# Fitting a helical minibinder to a flavin reductase-like protein

The surface this binder covers is mostly loop, with a few strand residues and a little helix. Proline, methionine, valine and leucine offer nonpolar footholds, among charged side chains and exposed stretches of backbone. It belongs to a flavin reductase-like protein from Eubacteriales, and the 74-residue minibinder meets it with its third and fourth helices.

The target sequence: MNYDGLSKLGYGVYLVGAPDGKGGGNALLANLVMQVSSEPLMACVCIGKENLTHDQIAAAGKFNISVVGEMADMEFLQLFGFSSGRDTDKLAQTENRDYNGFPTVVQNCVALLECEVTGQTDCGASTVYFANVLSTRTLAPGKAMTSAYYHDVMEGKASQKAPAWAARYEK

The starting binder: GKSEAEEVIELIKKRNPDVSQEALDAFKLVMDDPSKATEEDADLAIAAAEIVADLVSKDFLKKFSKKVFQVWEQ

A model of the two together, with the target as the first chain:
């Protein structure tokens, strides 16, 4: 099967955060985030079942979205790259603040959304979490990073990991 | 000469002459002495910096964001 068409889907670049169950937070670099409703204000995230963040969202019923800005460099993104579920140690190395009751990455991010899960749908290798957006705020000036910017300007590893289904079908 | 913050303020004024003095003062305070700035000052400073975000270096934007983080830490 030719998967080139999937690479044409446009995405942002985000850190999806959740409580770690130990009084701290965790974050996953992700592309599959979108607003799904203006009234009520709702968003969704699609998280692979192999990620620790998947289970943390399911347990907590909440998550935050940090919108990565173009000021982020490759070293920052690689901190959160395709690594295992040890990402909680990496969050502590970043500038972070408590939002929605848990530490959340603010470094190199232009906006933050606090979300409360309202439902989920099983998508095989992933779960889609639907959520009310409880609040939004601007964190920094500048443009939000896109997958296209990442691929065309930064030539990094994020496009190889995200989106999950495109990365899994490409060799 | 002029500080980096003062240079950026001149660029802000040139790009948007209608920017409030309140936003410019907040921007300067966050850059010069974040320990004395409030979260409201940080919000105004971010809005002011947004006016010229496409004209300044990424190094400046990182420096500015670090100053904002210092405001949030207090």
């Amino acid at each position: 099967m030719n998967y080139d068409g999937l690479s044409k889907l446009g995405y942002g670049v985000y850190l999806v955060g959740a409580p770690d169950g130990k009084g701290g937070g965790n974050a996953l670099l992700a592309n599959l985030v979108m607003q799904v409703s203006s009234e009520p204000l709702m968003a969704c995230v699609c998280i692979g079942k192999e990620n620790l963040t998947h289970d943390q969202i399911a347990a907590a019923g909440k998550f935050n979205i940090s919108v990565v800005g173009e000021m982020a460099d490759m070293e920052f993104l690689q901190l959160f790259g395709f690594s295992s579920g040890r990402d909680t140690d990496k969050l502590a190395q970043t500038e972070n603040r408590d939002y929605n009751g848990f530490p959340t990455v603010v470094q190199n991010c232009v906006a933050l959304l606090e979300c409360e899960v309202t439902g989920q749908t099983d998508c095989g290798a992933s779960t889609v979490y639907f959520a009310n957006v409880l609040s939004t705020r601007t964190l920094a000036p500048g443009k939000a990073m896109t997958s296209a910017y990442y691929h065309d300007v930064m030539e990094g590893k994020a496009s190889q990991k995200a989106p999950a289904w495109a990365a899994r079908y490409e060799k | 000469g002029k500080s980096e913050a003062e240079e950026v303020i001149e660029l802000i004024k040139k790009r948007n002459p209608d920017v409030s003095q309140e936003a410019l003062d907040a921007f300067k305070l966050v850059m010069d002495d974040p320990s004395k700035a409030t979260e409201e000052d940080a919000d105004l400073a971010i809005a002011a910096a947004e006016i010229v975000a496409d004209l300044v270096s990424k190094d400046f934007l990182k420096k500015f964001s670090k100053k904002v983080f210092q405001v949030w830490e207090q």

Every structure and every effect on binding here is a computed prediction, with nothing measured. Each step makes one edit to the binder and compares the result with the parent sequence, meaning the best design up to that point.

## The loop from Leu139 to Gly142

We begin with Ala53Glu, in helix 3, where the alanine rests against the target's Pro141. The edit yields a binder predicted to be about equivalent to the parent sequence, which stays in place. Glu53 keeps the proline contact and hydrogen-bonds to the backbone of the target's Gly142, while the binder's Ile46 reaches the target's Thr138. However, the binder's Glu50 gives up its own bond to Gly142, so the gain may simply be a trade.

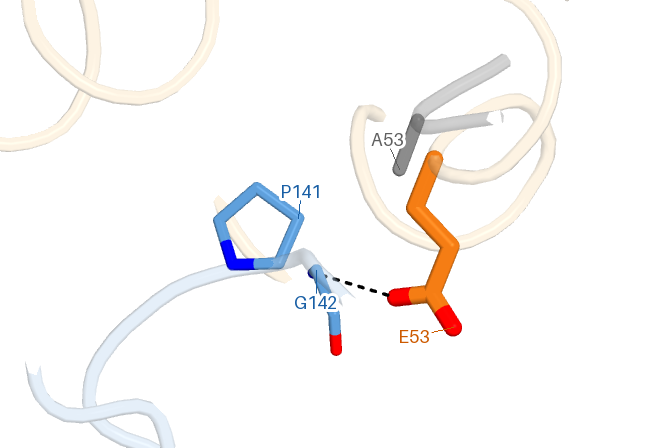
Ala53Glu beside the target's Pro141 and Gly142, with the old side chain in gray, the new one in orange and target residues in blue. Throughout, dashed lines are the polar contacts of just the one model drawn; some don't hold up in repeat predictions, and the text doesn't count them.

Next is Glu50Phe, one turn back along the helix. The glutamate lies against the target's Pro141 and makes that backbone bond to Gly142. The predicted verdict is a severely impaired binder. The model cannot settle on a placement for it, so there are no new contacts to read. A bulky ring unable to make the hydrogen bond is plausibly a poor match for exposed backbone.

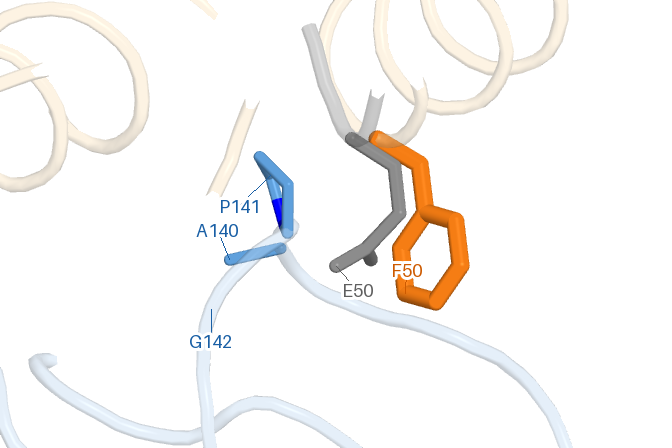
Glu50Phe with the target's Ala140, Pro141 and Gly142.

Val68Ser changes a helix 4 residue that only grazes the target's Leu139. With this edit built in, the target is expected to find the binder a far looser partner. Again no reliable bound arrangement emerges. So light a contact hardly explains the loss, but valine may help support the binder's own helices in a way that small, polar serine cannot.

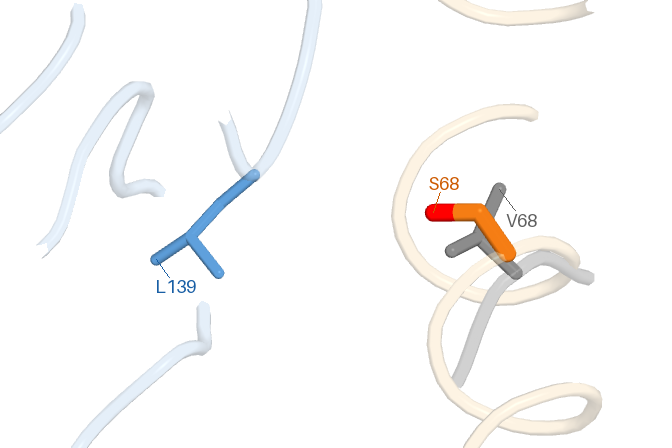
Val68Ser with the target's Leu139.

Ala53Gln returns to the alanine against the target's Pro141. It yields predicted binding on a par with the parent sequence and is set aside. Like glutamate, glutamine touches Pro141 and Gly142 and takes over the backbone bond from the binder's Glu50. Position 53 seems to have room for a longer polar side chain, charged or neutral, without profiting from it.

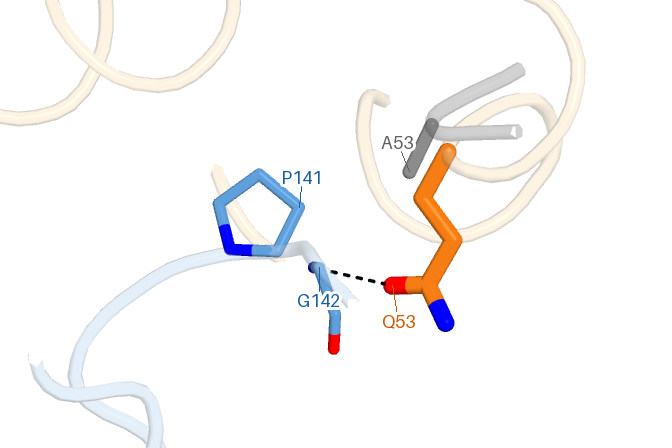
Ala53Gln with the target's Pro141 and Gly142.

Glu50Gln swaps an acid for an amide at the residue that touches the target's Pro141 and bonds to Gly142. The computed verdict is an improved binder, and it becomes the parent sequence. Gln50 keeps the same contacts, so they do not explain the gain. One possibility is that a neutral amide, which can both donate and accept hydrogen bonds, is easier to hold against the loop than a charge that must shed water.

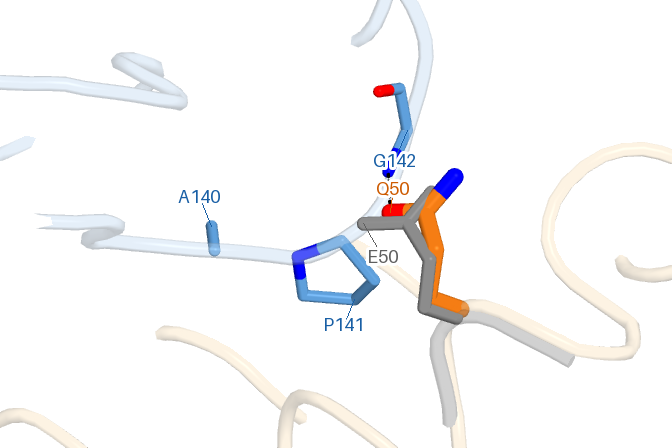
Glu50Gln with the target's Ala140, Pro141 and Gly142.

Gln50Arg puts a longer, positive side chain in place of that glutamine, with its Pro141 contact and Gly142 bond. The target should find this a looser partner, by the model's estimate, so Gln50 stays. Arginine still touches the proline but misses the bond, and the binder's Lys58 loses a hydrogen bond to the backbone of the target's Glu70. Together, the variants at position 50 suggest a need for a mid-length polar side chain that can meet Gly142, preferably uncharged.

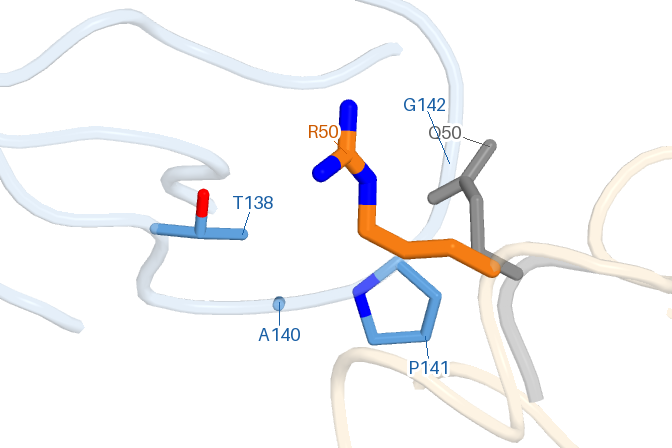
Gln50Arg with the target's Thr138, Ala140, Pro141 and Gly142.

## The patch around Arg97

Trp72Glu alters the far end of helix 4, where the tryptophan spreads across the target's Arg97, Val106 and Leu139. The edit yields a much looser binder in the prediction, one the model cannot place with confidence. Glutamate might in principle pair with the arginine, but it probably cannot replace a broad ring covering the nonpolar valine and leucine.

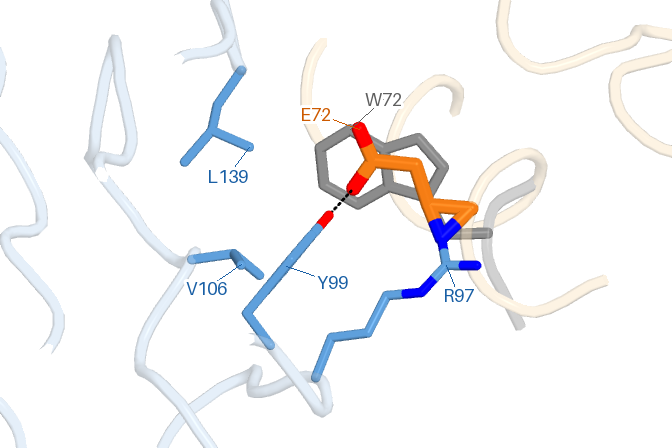
Trp72Glu with the target's Arg97, Tyr99, Val106 and Leu139.

Glu39Gln changes the helix 3 residue that forms a salt bridge with the target's Arg97. The verdict from the model is a heavily impaired binder. Gln39 makes no lasting contact with the target. The binder's Phe69 shifts from the target's Asn96 toward Arg97, and Lys58 loses its bond to the target's Glu70. The same acid-to-amide swap helped at position 50, but here the charge has a partner and is likely what makes the residue useful.

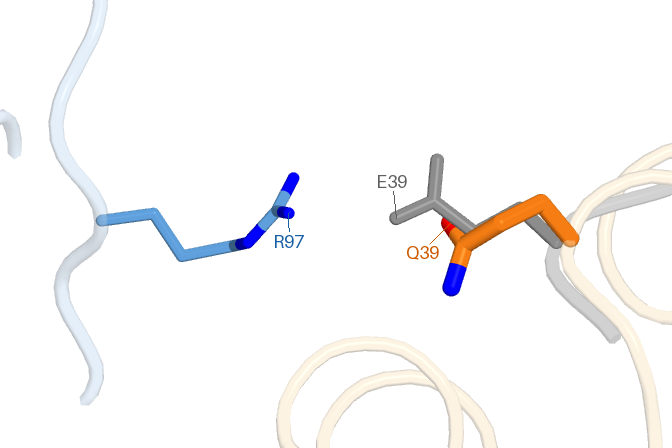
Glu39Gln with the target's Arg97.

## Glu70 and Met71

Leu61Ile rearranges a helix 4 side chain that leans on the target's Pro141. Given this edit, the target is predicted to find the binder a tighter partner, and Ile61 joins Gln50 in the parent sequence. The isoleucine contacts the target's Met71 instead of the proline. Its branch sits closer to the backbone, which may fit the methionine better, while other binder residues still cover Pro141.

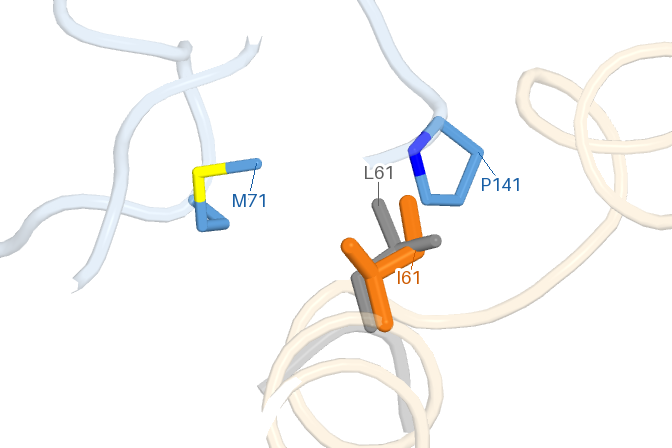
Leu61Ile with the target's Met71 and Pro141.

Lys58Asn shortens a residue that lies along the target's Glu70 and Met71 and hydrogen-bonds to Tyr149. The result is a binder computed to roughly match the parent sequence, so lysine is retained. Asn58 no longer reaches the tyrosine, but it keeps the Met71 contact and bonds to the backbone of Glu70. Neither the positive charge nor the link to Tyr149 appears essential when another polar contact is available.

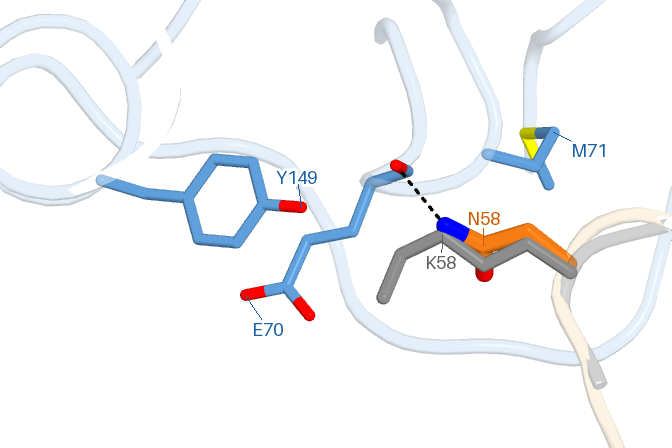
Lys58Asn with the target's Glu70, Met71 and Tyr149.

## Where helix 3 faces Arg97 and Arg137 to Pro141

Asp43Tyr places an aromatic ring where the aspartate has no consistent contact with the target. The predicted verdict is a greatly impaired binder. Tyr43 lies against the target's Arg137 and hydrogen-bonds to it, Ile46 gains the target's Thr138, and the backbone of Trp72 bonds to the target's Arg97. But Trp72 also leaves the target's Val106. The new contacts may come at the price of unseating the tryptophan, and losing a negative charge near the target's arginines could hurt too.

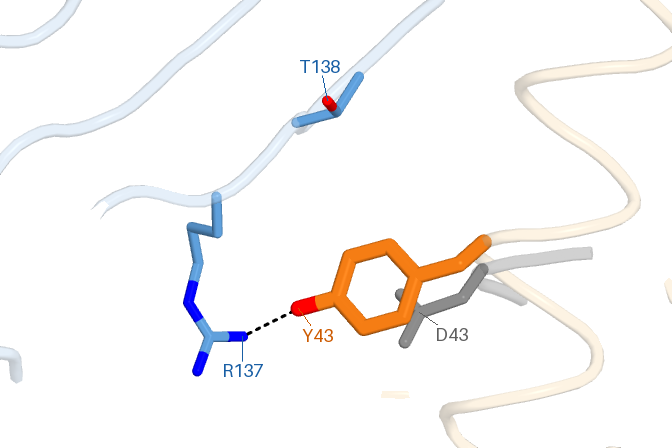
Asp43Tyr with the target's Arg137 and Thr138.

Ile46Leu reshapes the side chain that sits against the target's Leu139 and Ala140. The target is expected to find this variant a much looser partner. Leu46 keeps Ala140 but exchanges Leu139 for Thr138. The binder's Phe69 and Glu73 engage the target's Arg97 as the Glu39 salt bridge breaks, while Gln50 comes off Pro141 and Lys62 off Met71. Such widespread changes suggest that isoleucine's shape helps set how the whole binder sits.

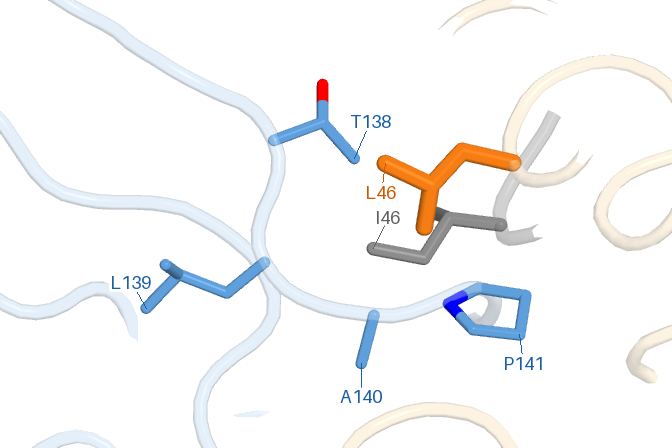
Ile46Leu with the target's Thr138, Leu139, Ala140 and Pro141.

Glu39Leu tries a nonpolar residue at the salt bridge to the target's Arg97. It yields a looser predicted binder, and the glutamate stays. Leu39 finds nothing to hold steadily, though the arginine gains a salt bridge from the binder's Glu73, a contact with Phe69 and a hydrogen bond to the Trp72 backbone. That compensation may be why the loss is milder than with glutamine, although the parent sequences differ. Both results point to a preference for negative charge at position 39.

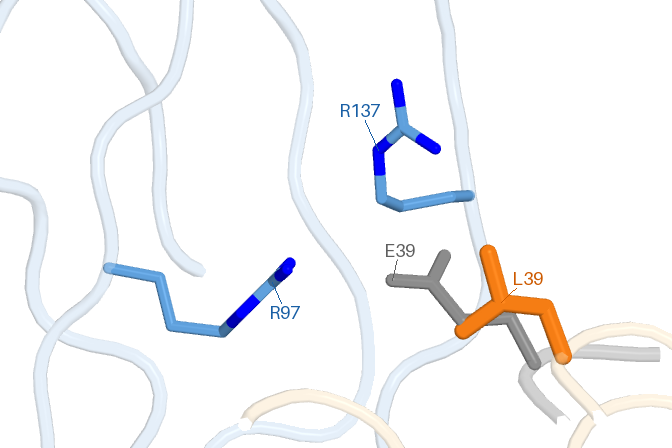
Glu39Leu with the target's Arg97 and Arg137.

Ala49Glu enlarges another small residue that rests on the target's Pro141. The computed verdict is a badly impaired binder. Glu49 still touches the proline, but the binder's Ala53 no longer does. Unlike position 53, this spot seems cramped, and a longer, charged side chain may push the helix away from the loop.

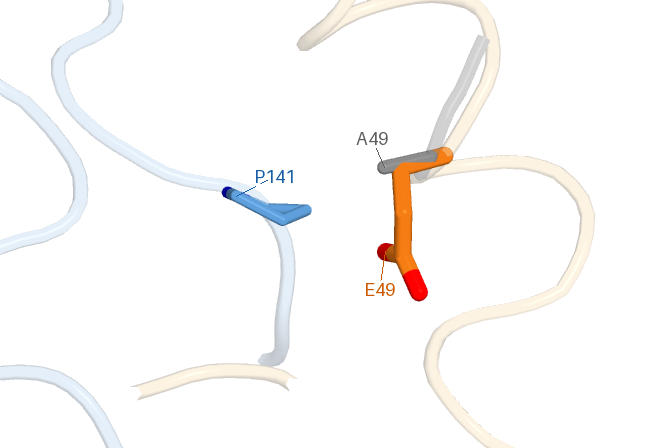
Ala49Glu with the target's Pro141.

## Along helix 4, facing Met71 and Val106

Lys62Arg changes a residue that lies against the target's Met71 and forms a salt bridge with its Asp73. With arginine here, the target should find the binder a tighter partner according to the model, and the edit is carried into the parent sequence. Arg62 stays against Met71 and hydrogen-bonds to its backbone, while the Asp73 salt bridge is gone. The guanidinium group is a good donor for a backbone carbonyl, and that bond may hold better than a solvent-exposed charge pair.

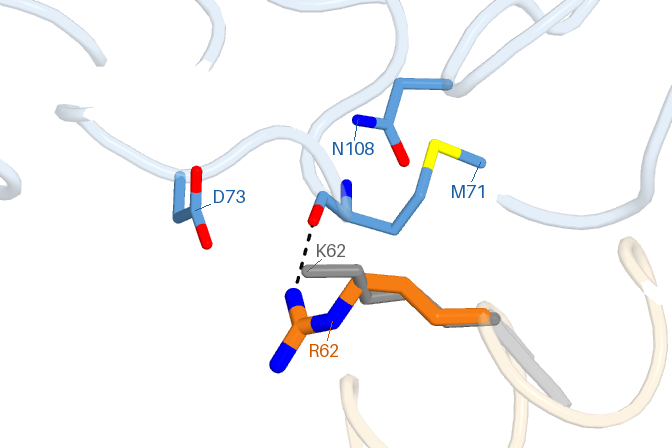
Lys62Arg with the target's Met71, Asp73 and Asn108.

Phe69Ile replaces the ring that covers the target's Glu95, Asn96 and Val106. It yields a binder predicted to be far looser than the parent sequence. Ile69 keeps Val106 but leaves the other two for Arg97. The Glu39 salt bridge breaks, Lys58 leaves the target's Glu70, Ile46 slides from the target's Ala140 to Thr138 and Pro141, and Gln50 settles against Gly142. Being nonpolar is apparently not enough here, and the flat ring probably helps keep the binder in register.

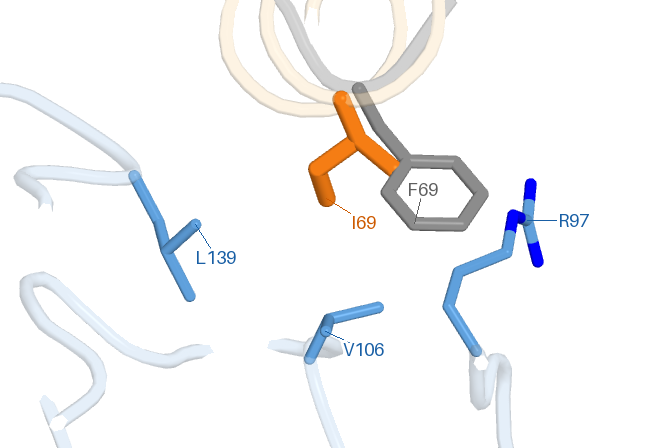
Phe69Ile with the target's Arg97, Val106 and Leu139, the old binder laid onto the new pose.

Arg62Met puts a long, uncharged side chain where arginine touches the target's Met71 and bonds to its backbone. The predicted verdict is a strongly impaired binder, so Arg62 remains. Met62 keeps the side-chain contact but cannot donate the hydrogen bond, and the binder's Lys58 pulls away from the target's Glu70. Lysine and arginine each make a polar link here, which suggests that the positive tip matters as well as the nonpolar stem.

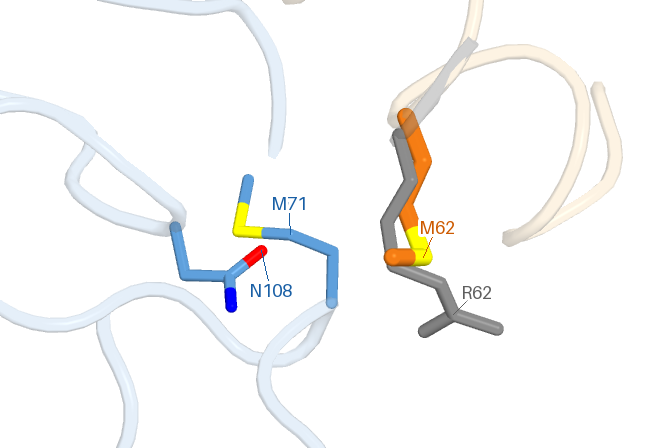
Arg62Met with the target's Met71 and Asn108.

## What this target wants from a binder

The best design carries Glu50Gln, Leu61Ile and Lys62Arg. Its interface is modelled with confidence, and its predicted binding is far better than that of the starting binder.

Its sequence: GKSEAEEVIELIKKRNPDVSQEALDAFKLVMDDPSKATEEDADLAIAAAQIVADLVSKDFIRKFSKKVFQVWEQ

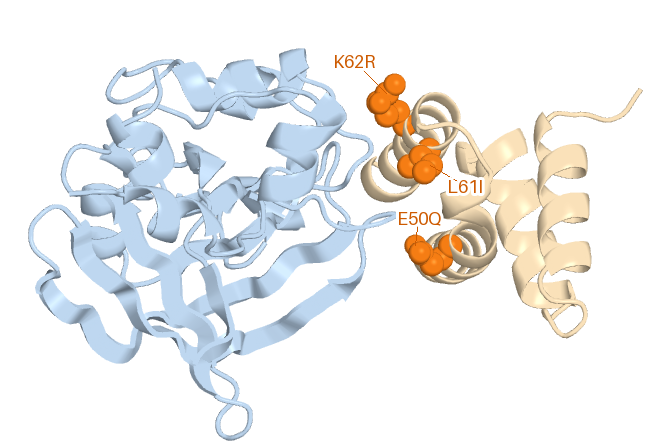
The whole final complex, with the target in pale blue, the binder in pale orange and the side chains that differ from the start as orange spheres.

Along the target's loop from Leu139 to Gly142, the predictions favor a close fit from helix 3: isoleucine at binder position 46, a small alanine at 49, and glutamine at 50 to bond with the Gly142 backbone. At the target's Met71, they favor isoleucine at binder position 61 and arginine at 62. Around the target's Arg97 and Val106, they favor a negative charge at binder position 39 and aromatic rings at 69 and 72. The binder's Phe64 against Pro141 and its Lys66 salt bridge to Glu95 complete the interface, though neither is tested. Binder positions 53 and 58 accept the polar replacements tried, without gain.

The predictions argue against removing the charge at 39 or 62, giving up either aromatic ring, or crowding the loop with glutamate at 49 or with phenylalanine or arginine at 50. They also disfavor leucine at 46, and warn against tyrosine at 43 and serine at 68, even though the original residues there have little or no contact with the target.